Interviewer: The target is UPF0125 protein HMPREF1487_06685, from Gammaproteobacteria.

Its sequence is: MAERITIEVALALHDEQALIAQEVPVGTTVREALELSGMAERFPKVPIDTLAVGLFGKVIPDADTRVLEAGDRIELYRPLIADPKEARKRRAELAKARKEGGAD

The starting minibinder is: SYRRTEFALVLAVGRFELVKELWKLAKDDPEARKELLEQARELLKAARELRKVVSGKELEVVEEMIKVSREIL

Designer: All the structures and binding outcomes here are computed predictions, not measurements.

Interviewer: How would you classify p.Val61Tyr in the binder: affinity-enhancing, affinity-reducing or neutral?

Designer: Strongly affinity-reducing, by prediction. Val61, in the binder's third helix, rests against target Gly57, and with tyrosine there is no reliable bound arrangement. The large ring probably lacks room so near the target's backbone. The starting design remains the current lead.

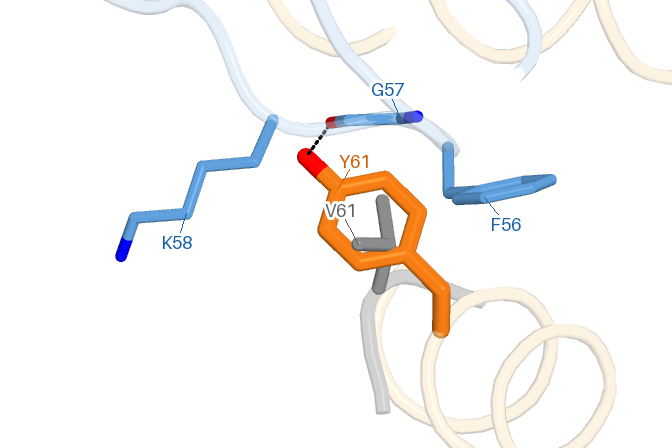
Binder change p.Val61Tyr, with the old side chain in gray, the new one in orange, and target Phe56, Gly57 and Lys58 in blue. Throughout, dashed lines are the polar contacts of just the one model drawn; only those that persist from model to model count as bonds in the text.

Interviewer: Is p.Leu11Arg likely to strengthen binding?

Designer: Yes, that is the prediction. Leu11, in the binder's first helix, touches target Ala12 and Leu13. Arginine still reaches Ala12 and forms hydrogen bonds to the target's Leu13 backbone and Gln17, which plausibly explains the gain. Elsewhere, binder Glu6 picks up target Leu19, while binder Glu21 and Leu25 lose target Leu80 and Ala82, respectively. This variant becomes the current lead.

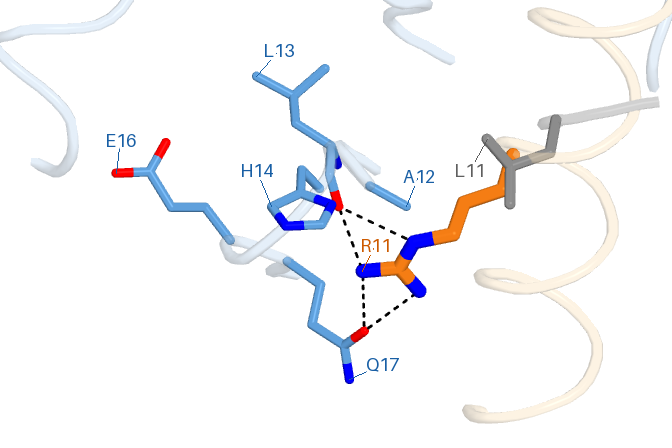
Binder change p.Leu11Arg beside target Ala12, Leu13 and Gln17.

Interviewer: Should I expect p.Arg11Ile to boost binding?

Designer: No, expect a decline. Isoleucine keeps the contact with target Ala12, but its hydrocarbon side chain cannot make arginine's hydrogen bonds, suggesting that this site rewards more than nonpolar contact. Binder Glu6 also loses target Leu19, and binder Leu25 loses target Pro84. Arg11 stays.

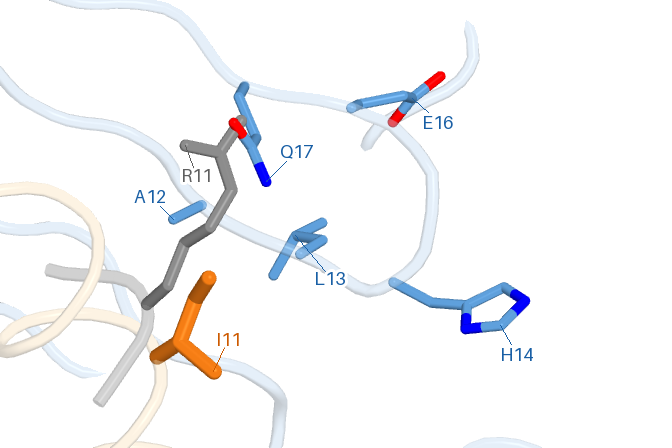
Binder change p.Arg11Ile near target Ala12, Leu13 and Gln17.

Interviewer: Give a verdict on p.Val13Trp: tighter, looser or the same binding?

Designer: Far looser, as modelled. Binder Val13 sits on the first helix against target Gly57 and Tyr77. With tryptophan, the binder cannot be placed with confidence, perhaps because the space suits only a compact side chain. Valine is kept.

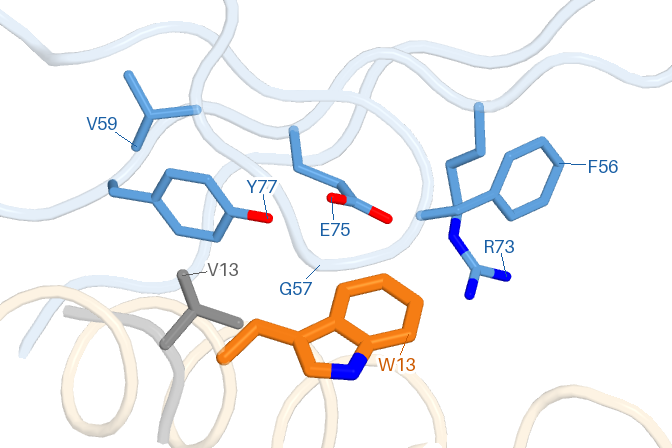
Binder change p.Val13Trp among target Phe56, Gly57, Val59 and Tyr77.

Interviewer: Does p.Leu9Phe raise, lower or preserve binding?

Designer: It raises predicted binding. Leu9, on the binder's first helix, only grazes target Phe56, Gly57, Arg73 and Glu75. Phenylalanine settles against Phe56, Gly57 and Glu75, so its broad ring seems to fill space that leucine leaves open. Among other shifts, binder Glu6 gains a salt bridge to target Arg73 but nears the like-charged target Glu8, and binder Glu58 loses target Phe56. The current lead now carries Phe9 and Arg11.

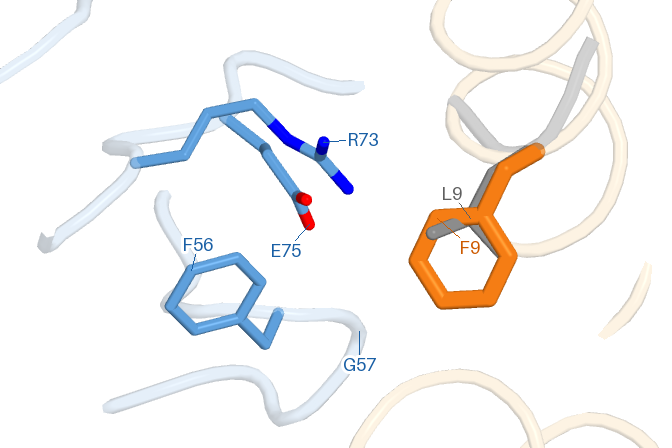
Binder change p.Leu9Phe with target Phe56, Gly57, Arg73 and Glu75.

Interviewer: What does p.Leu22Met do to the strength of the complex?

Designer: Nothing notable is predicted. Late in the binder's first helix, either side chain lies against target Ala82, as fits an exchange between similarly sized nonpolar residues. Binder Leu25 gains contact with target Asp83 without evident benefit, and the current lead keeps Leu22.

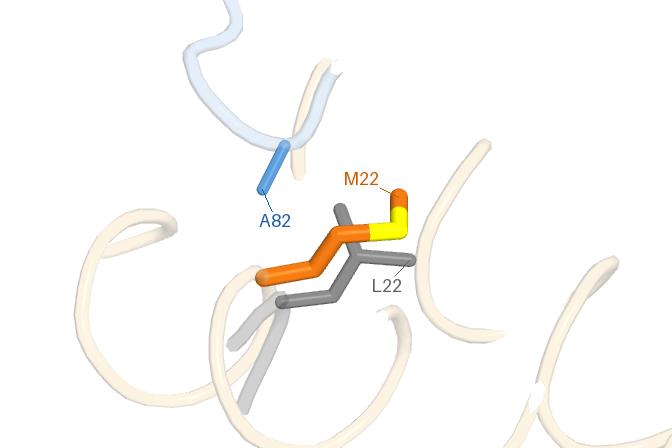
Binder change p.Leu22Met beside target Ala82.

Interviewer: Is p.Arg11Val + p.Val13Asp affinity-enhancing, affinity-reducing or neutral?

Designer: Sharply affinity-reducing in the prediction, with no dependable placement of the binder. Valine cannot supply arginine's hydrogen bonds to target Leu13 and Gln17, and aspartate puts a charge where binder Val13 meets target Gly57 and Tyr77. Either could hurt, and their effects cannot be separated. Neither is carried forward.

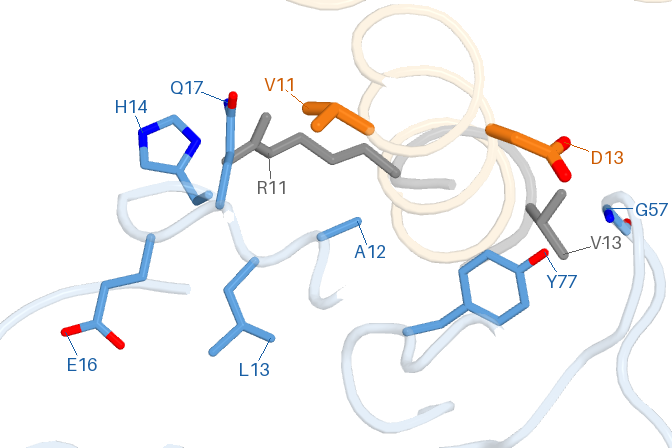
Binder changes p.Arg11Val + p.Val13Asp with target Ala12, Leu13, Gln17, Gly57 and Tyr77.

Interviewer: Is p.Leu25Met likely to strengthen binding?

Designer: No, it is predicted to be about neutral. Leu25, near the end of the binder's first helix, touches target Ala82, and methionine extends to target Asp83 and Pro84 as well. Binder Arg3 also gains a salt bridge to target Glu8. The contacts do not explain why these additions bring no gain. Leu25 stays.

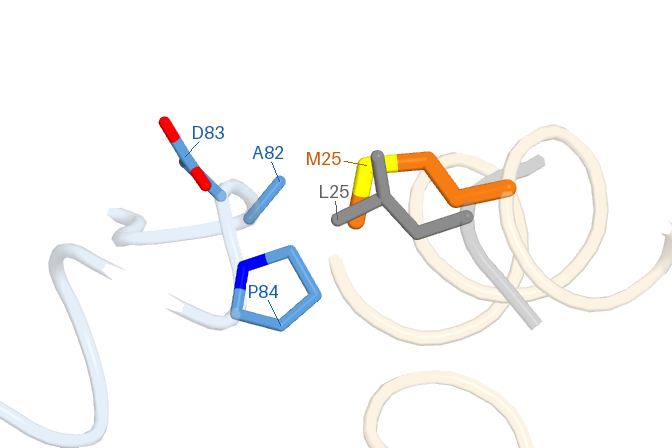
Binder change p.Leu25Met alongside target Ala82, Asp83 and Pro84.

Interviewer: Should I expect a boost from p.Val10Asp + p.Arg11Lys?

Designer: No, expect a steep decline, with no convincing model of the complex. Binder Val10 nestles against target Ala12, Glu75 and Tyr77, where aspartate would probably lose water and face repulsion from Glu75. Lysine retains the charge of binder Arg11 but may not reproduce its hydrogen bonds. The loss cannot be assigned to either alone, and the current lead stands.

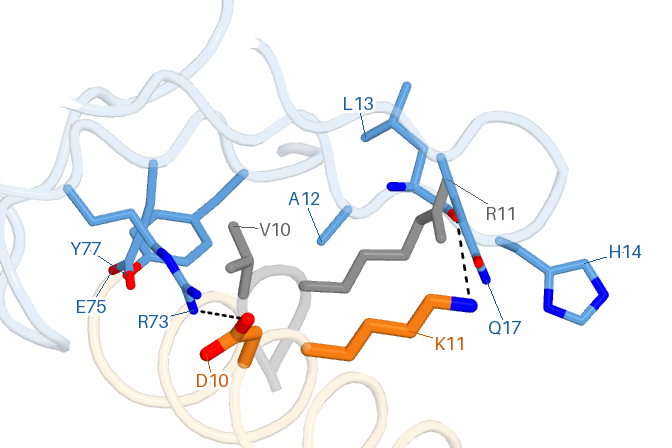
Binder changes p.Val10Asp + p.Arg11Lys with target Ala12, Leu13, Gln17, Glu75 and Tyr77.

Interviewer: What is your verdict on p.Glu17Asp + p.Glu31Asn: tighter, looser or the same?

Designer: Much looser, by prediction. Glu17, in the binder's first helix, lies against target Val59 and Leu80, whereas aspartate only brushes Val59. Glu31, in its second helix, skims target Pro84 and Arg88, whereas asparagine makes no lasting contact. Binder Leu22 and Leu25 also lose target Ala82. Both changes are dropped.

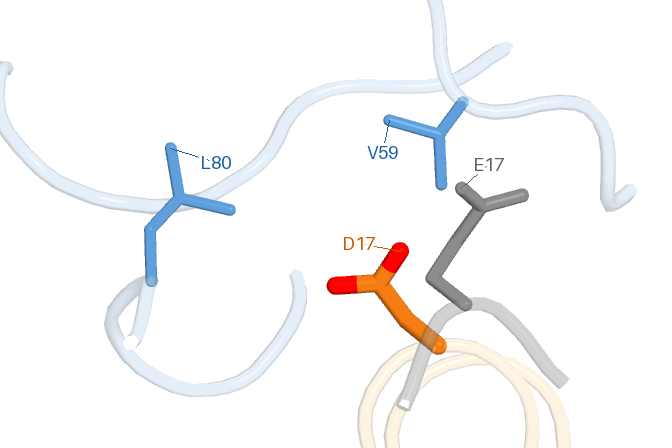
Binder change p.Glu17Asp near target Val59 and Leu80.

Interviewer: Does p.Glu17Asp alone raise, lower or preserve binding?

Designer: It lowers predicted binding. Aspartate keeps target Leu80 but loses Val59, probably because it is a carbon shorter. The milder decline suggests that p.Glu31Asn adds to the harm in the pair, possibly by removing a negative charge near target Arg88. The current lead is unchanged.

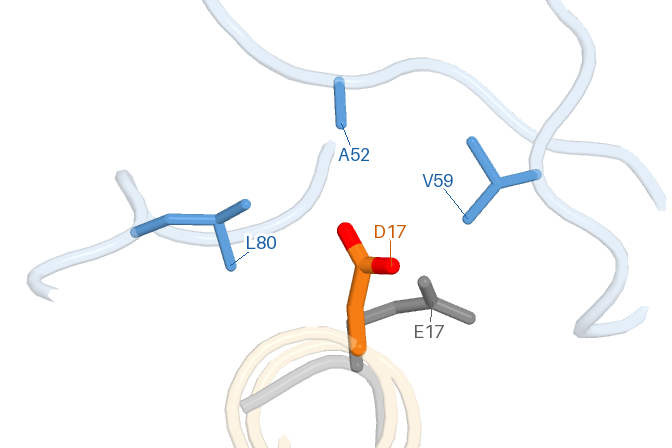
Binder change p.Glu17Asp with target Ala52, Val59 and Leu80.

Interviewer: What does p.Phe9Ser do to the strength of the complex?

Designer: It greatly weakens the modelled complex. The ring's contacts with target Phe56, Gly57 and Glu75 vanish, and serine scarcely reaches target Arg73. Binder Glu64 also loses its salt bridge to target Lys58. The order of serine, leucine and phenylalanine suggests that this site rewards nonpolar bulk. Phe9 stays.

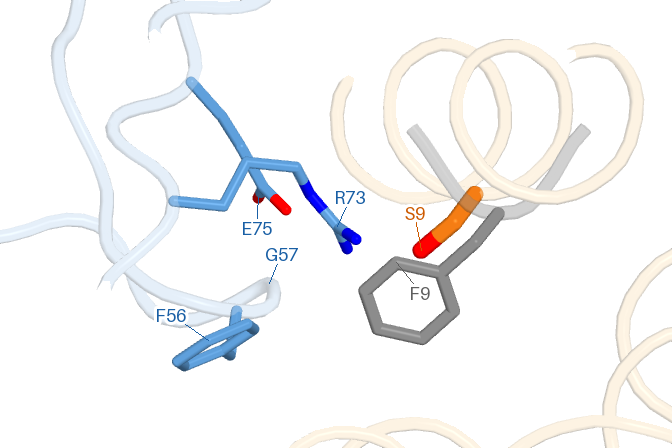
Binder change p.Phe9Ser among target Phe56, Gly57, Arg73 and Glu75.

Interviewer: How would you classify the effect of p.Leu25Ser on affinity?

Designer: Neutral, as computed. Serine gives up leucine's contact with target Ala82 and finds no consistent replacement, so that contact appears to contribute little. The current lead keeps leucine.

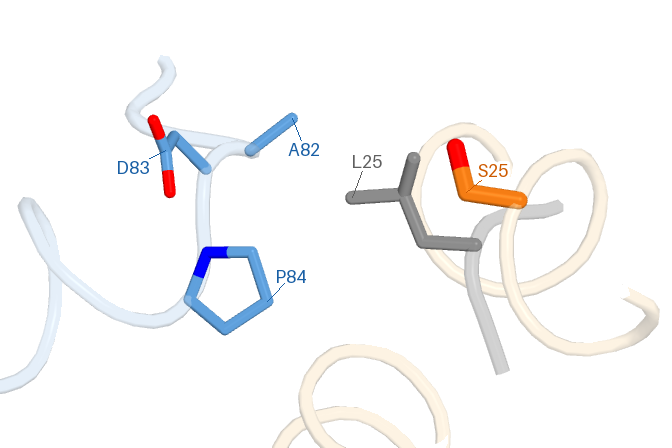
Binder change p.Leu25Ser near target Ala82, Asp83 and Pro84.

Interviewer: Is p.Leu25Val likely to strengthen binding?

Designer: No, the prediction is roughly neutral. Valine is nonpolar but shorter than leucine, and it too loses target Ala82. With methionine, serine and valine all faring like leucine, binder position 25 looks tolerant. The change is not kept.

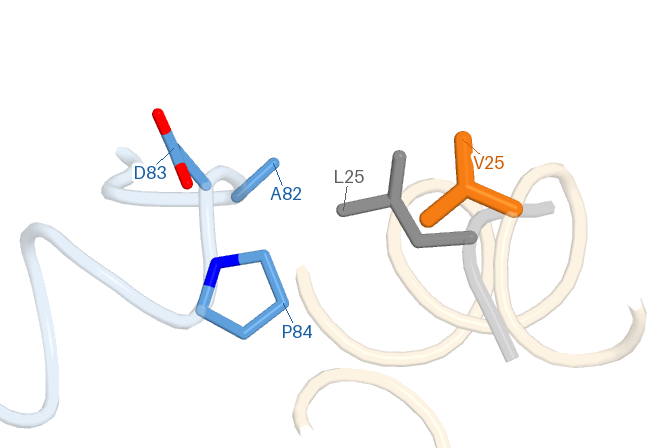
Binder change p.Leu25Val beside target Ala82, Asp83 and Pro84.

Interviewer: Should I expect p.Glu6Val + p.Glu17Arg to boost binding?

Designer: Yes, a boost is predicted. Glu6, in the binder's first helix, forms a salt bridge with target Arg73 but sits near the negative target Glu8. Valine gives up both attraction and repulsion, and fits against target Leu19 and Arg73. At binder position 17, arginine keeps target Leu80 and trades Val59 for Tyr77. Binder Tyr2 also gains a hydrogen bond to target Glu8 and contact with Leu19. Less repulsion and closer packing may both help, but neither change can take the credit alone. Both enter the current lead.

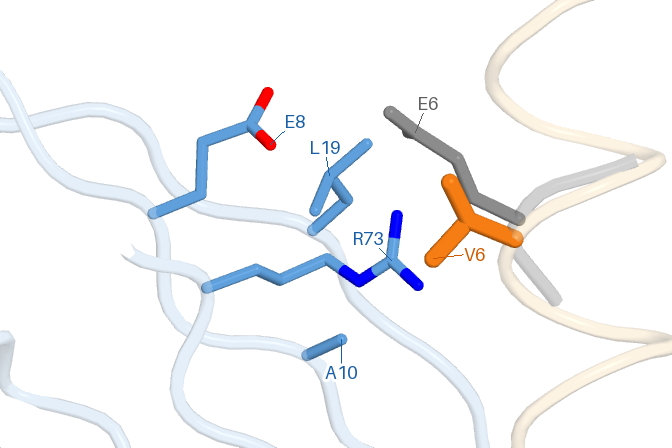
Binder change p.Glu6Val with target Glu8, Ala10, Leu19 and Arg73.

Interviewer: Your verdict on p.Val13His: tighter, looser or the same?

Designer: Far looser in the prediction. Histidine keeps valine's contacts with target Gly57 and Tyr77 and even adds a hydrogen bond to the Gly57 backbone. However, target Lys58 loses its contact with binder Val61 and its salt bridge with binder Glu64. The larger, more polar ring may disturb how the third helix meets the target. Val13 stays.

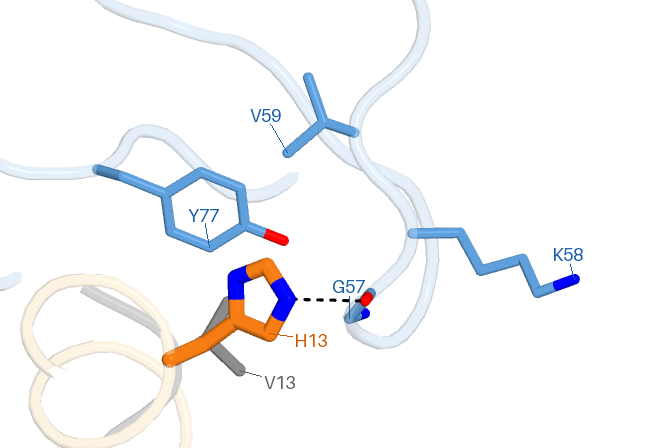
Binder change p.Val13His among target Gly57, Lys58, Val59 and Tyr77.

Interviewer: Which design comes out best overall?

Designer: The one carrying p.Glu6Val + p.Leu9Phe + p.Leu11Arg + p.Glu17Arg. It is predicted to bind far better than the start, with a confidently modelled interface.

Its sequence is: SYRRTVFAFVRAVGRFRLVKELWKLAKDDPEARKELLEQARELLKAARELRKVVSGKELEVVEEMIKVSREIL

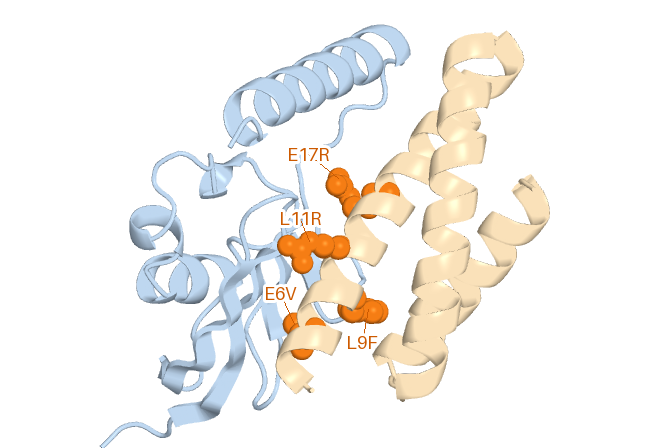
The whole final complex, with the target in pale blue, the binder in pale orange and the side chains that differ from the start as orange spheres.

Interviewer: What does this target want from a binder?

Designer: The predictions favor a first helix with a closely fitted nonpolar face. That means an aromatic ring at binder position 9 against target Phe56 and Gly57, and compact valines at 10 and 13 beside target Tyr77. At binder position 11 they favor arginine, which donates hydrogen bonds to the target's Leu13 backbone and Gln17. Binder Val6 and Arg17 are favored as a pair. On the third helix, binder Val61 meets target Gly57 and Lys58, while binder Glu58 and Glu64 pair with target Arg73 and Lys58.

The predictions argue against large rings at binder positions 13 and 61, serine at 9, a purely nonpolar residue at 11 and aspartate at 17. Aspartate at 10 or 13 and asparagine at 31 also look risky, though each appears only alongside another change. Binder positions 22 and 25 tolerate the replacements tried but offer no predicted gain.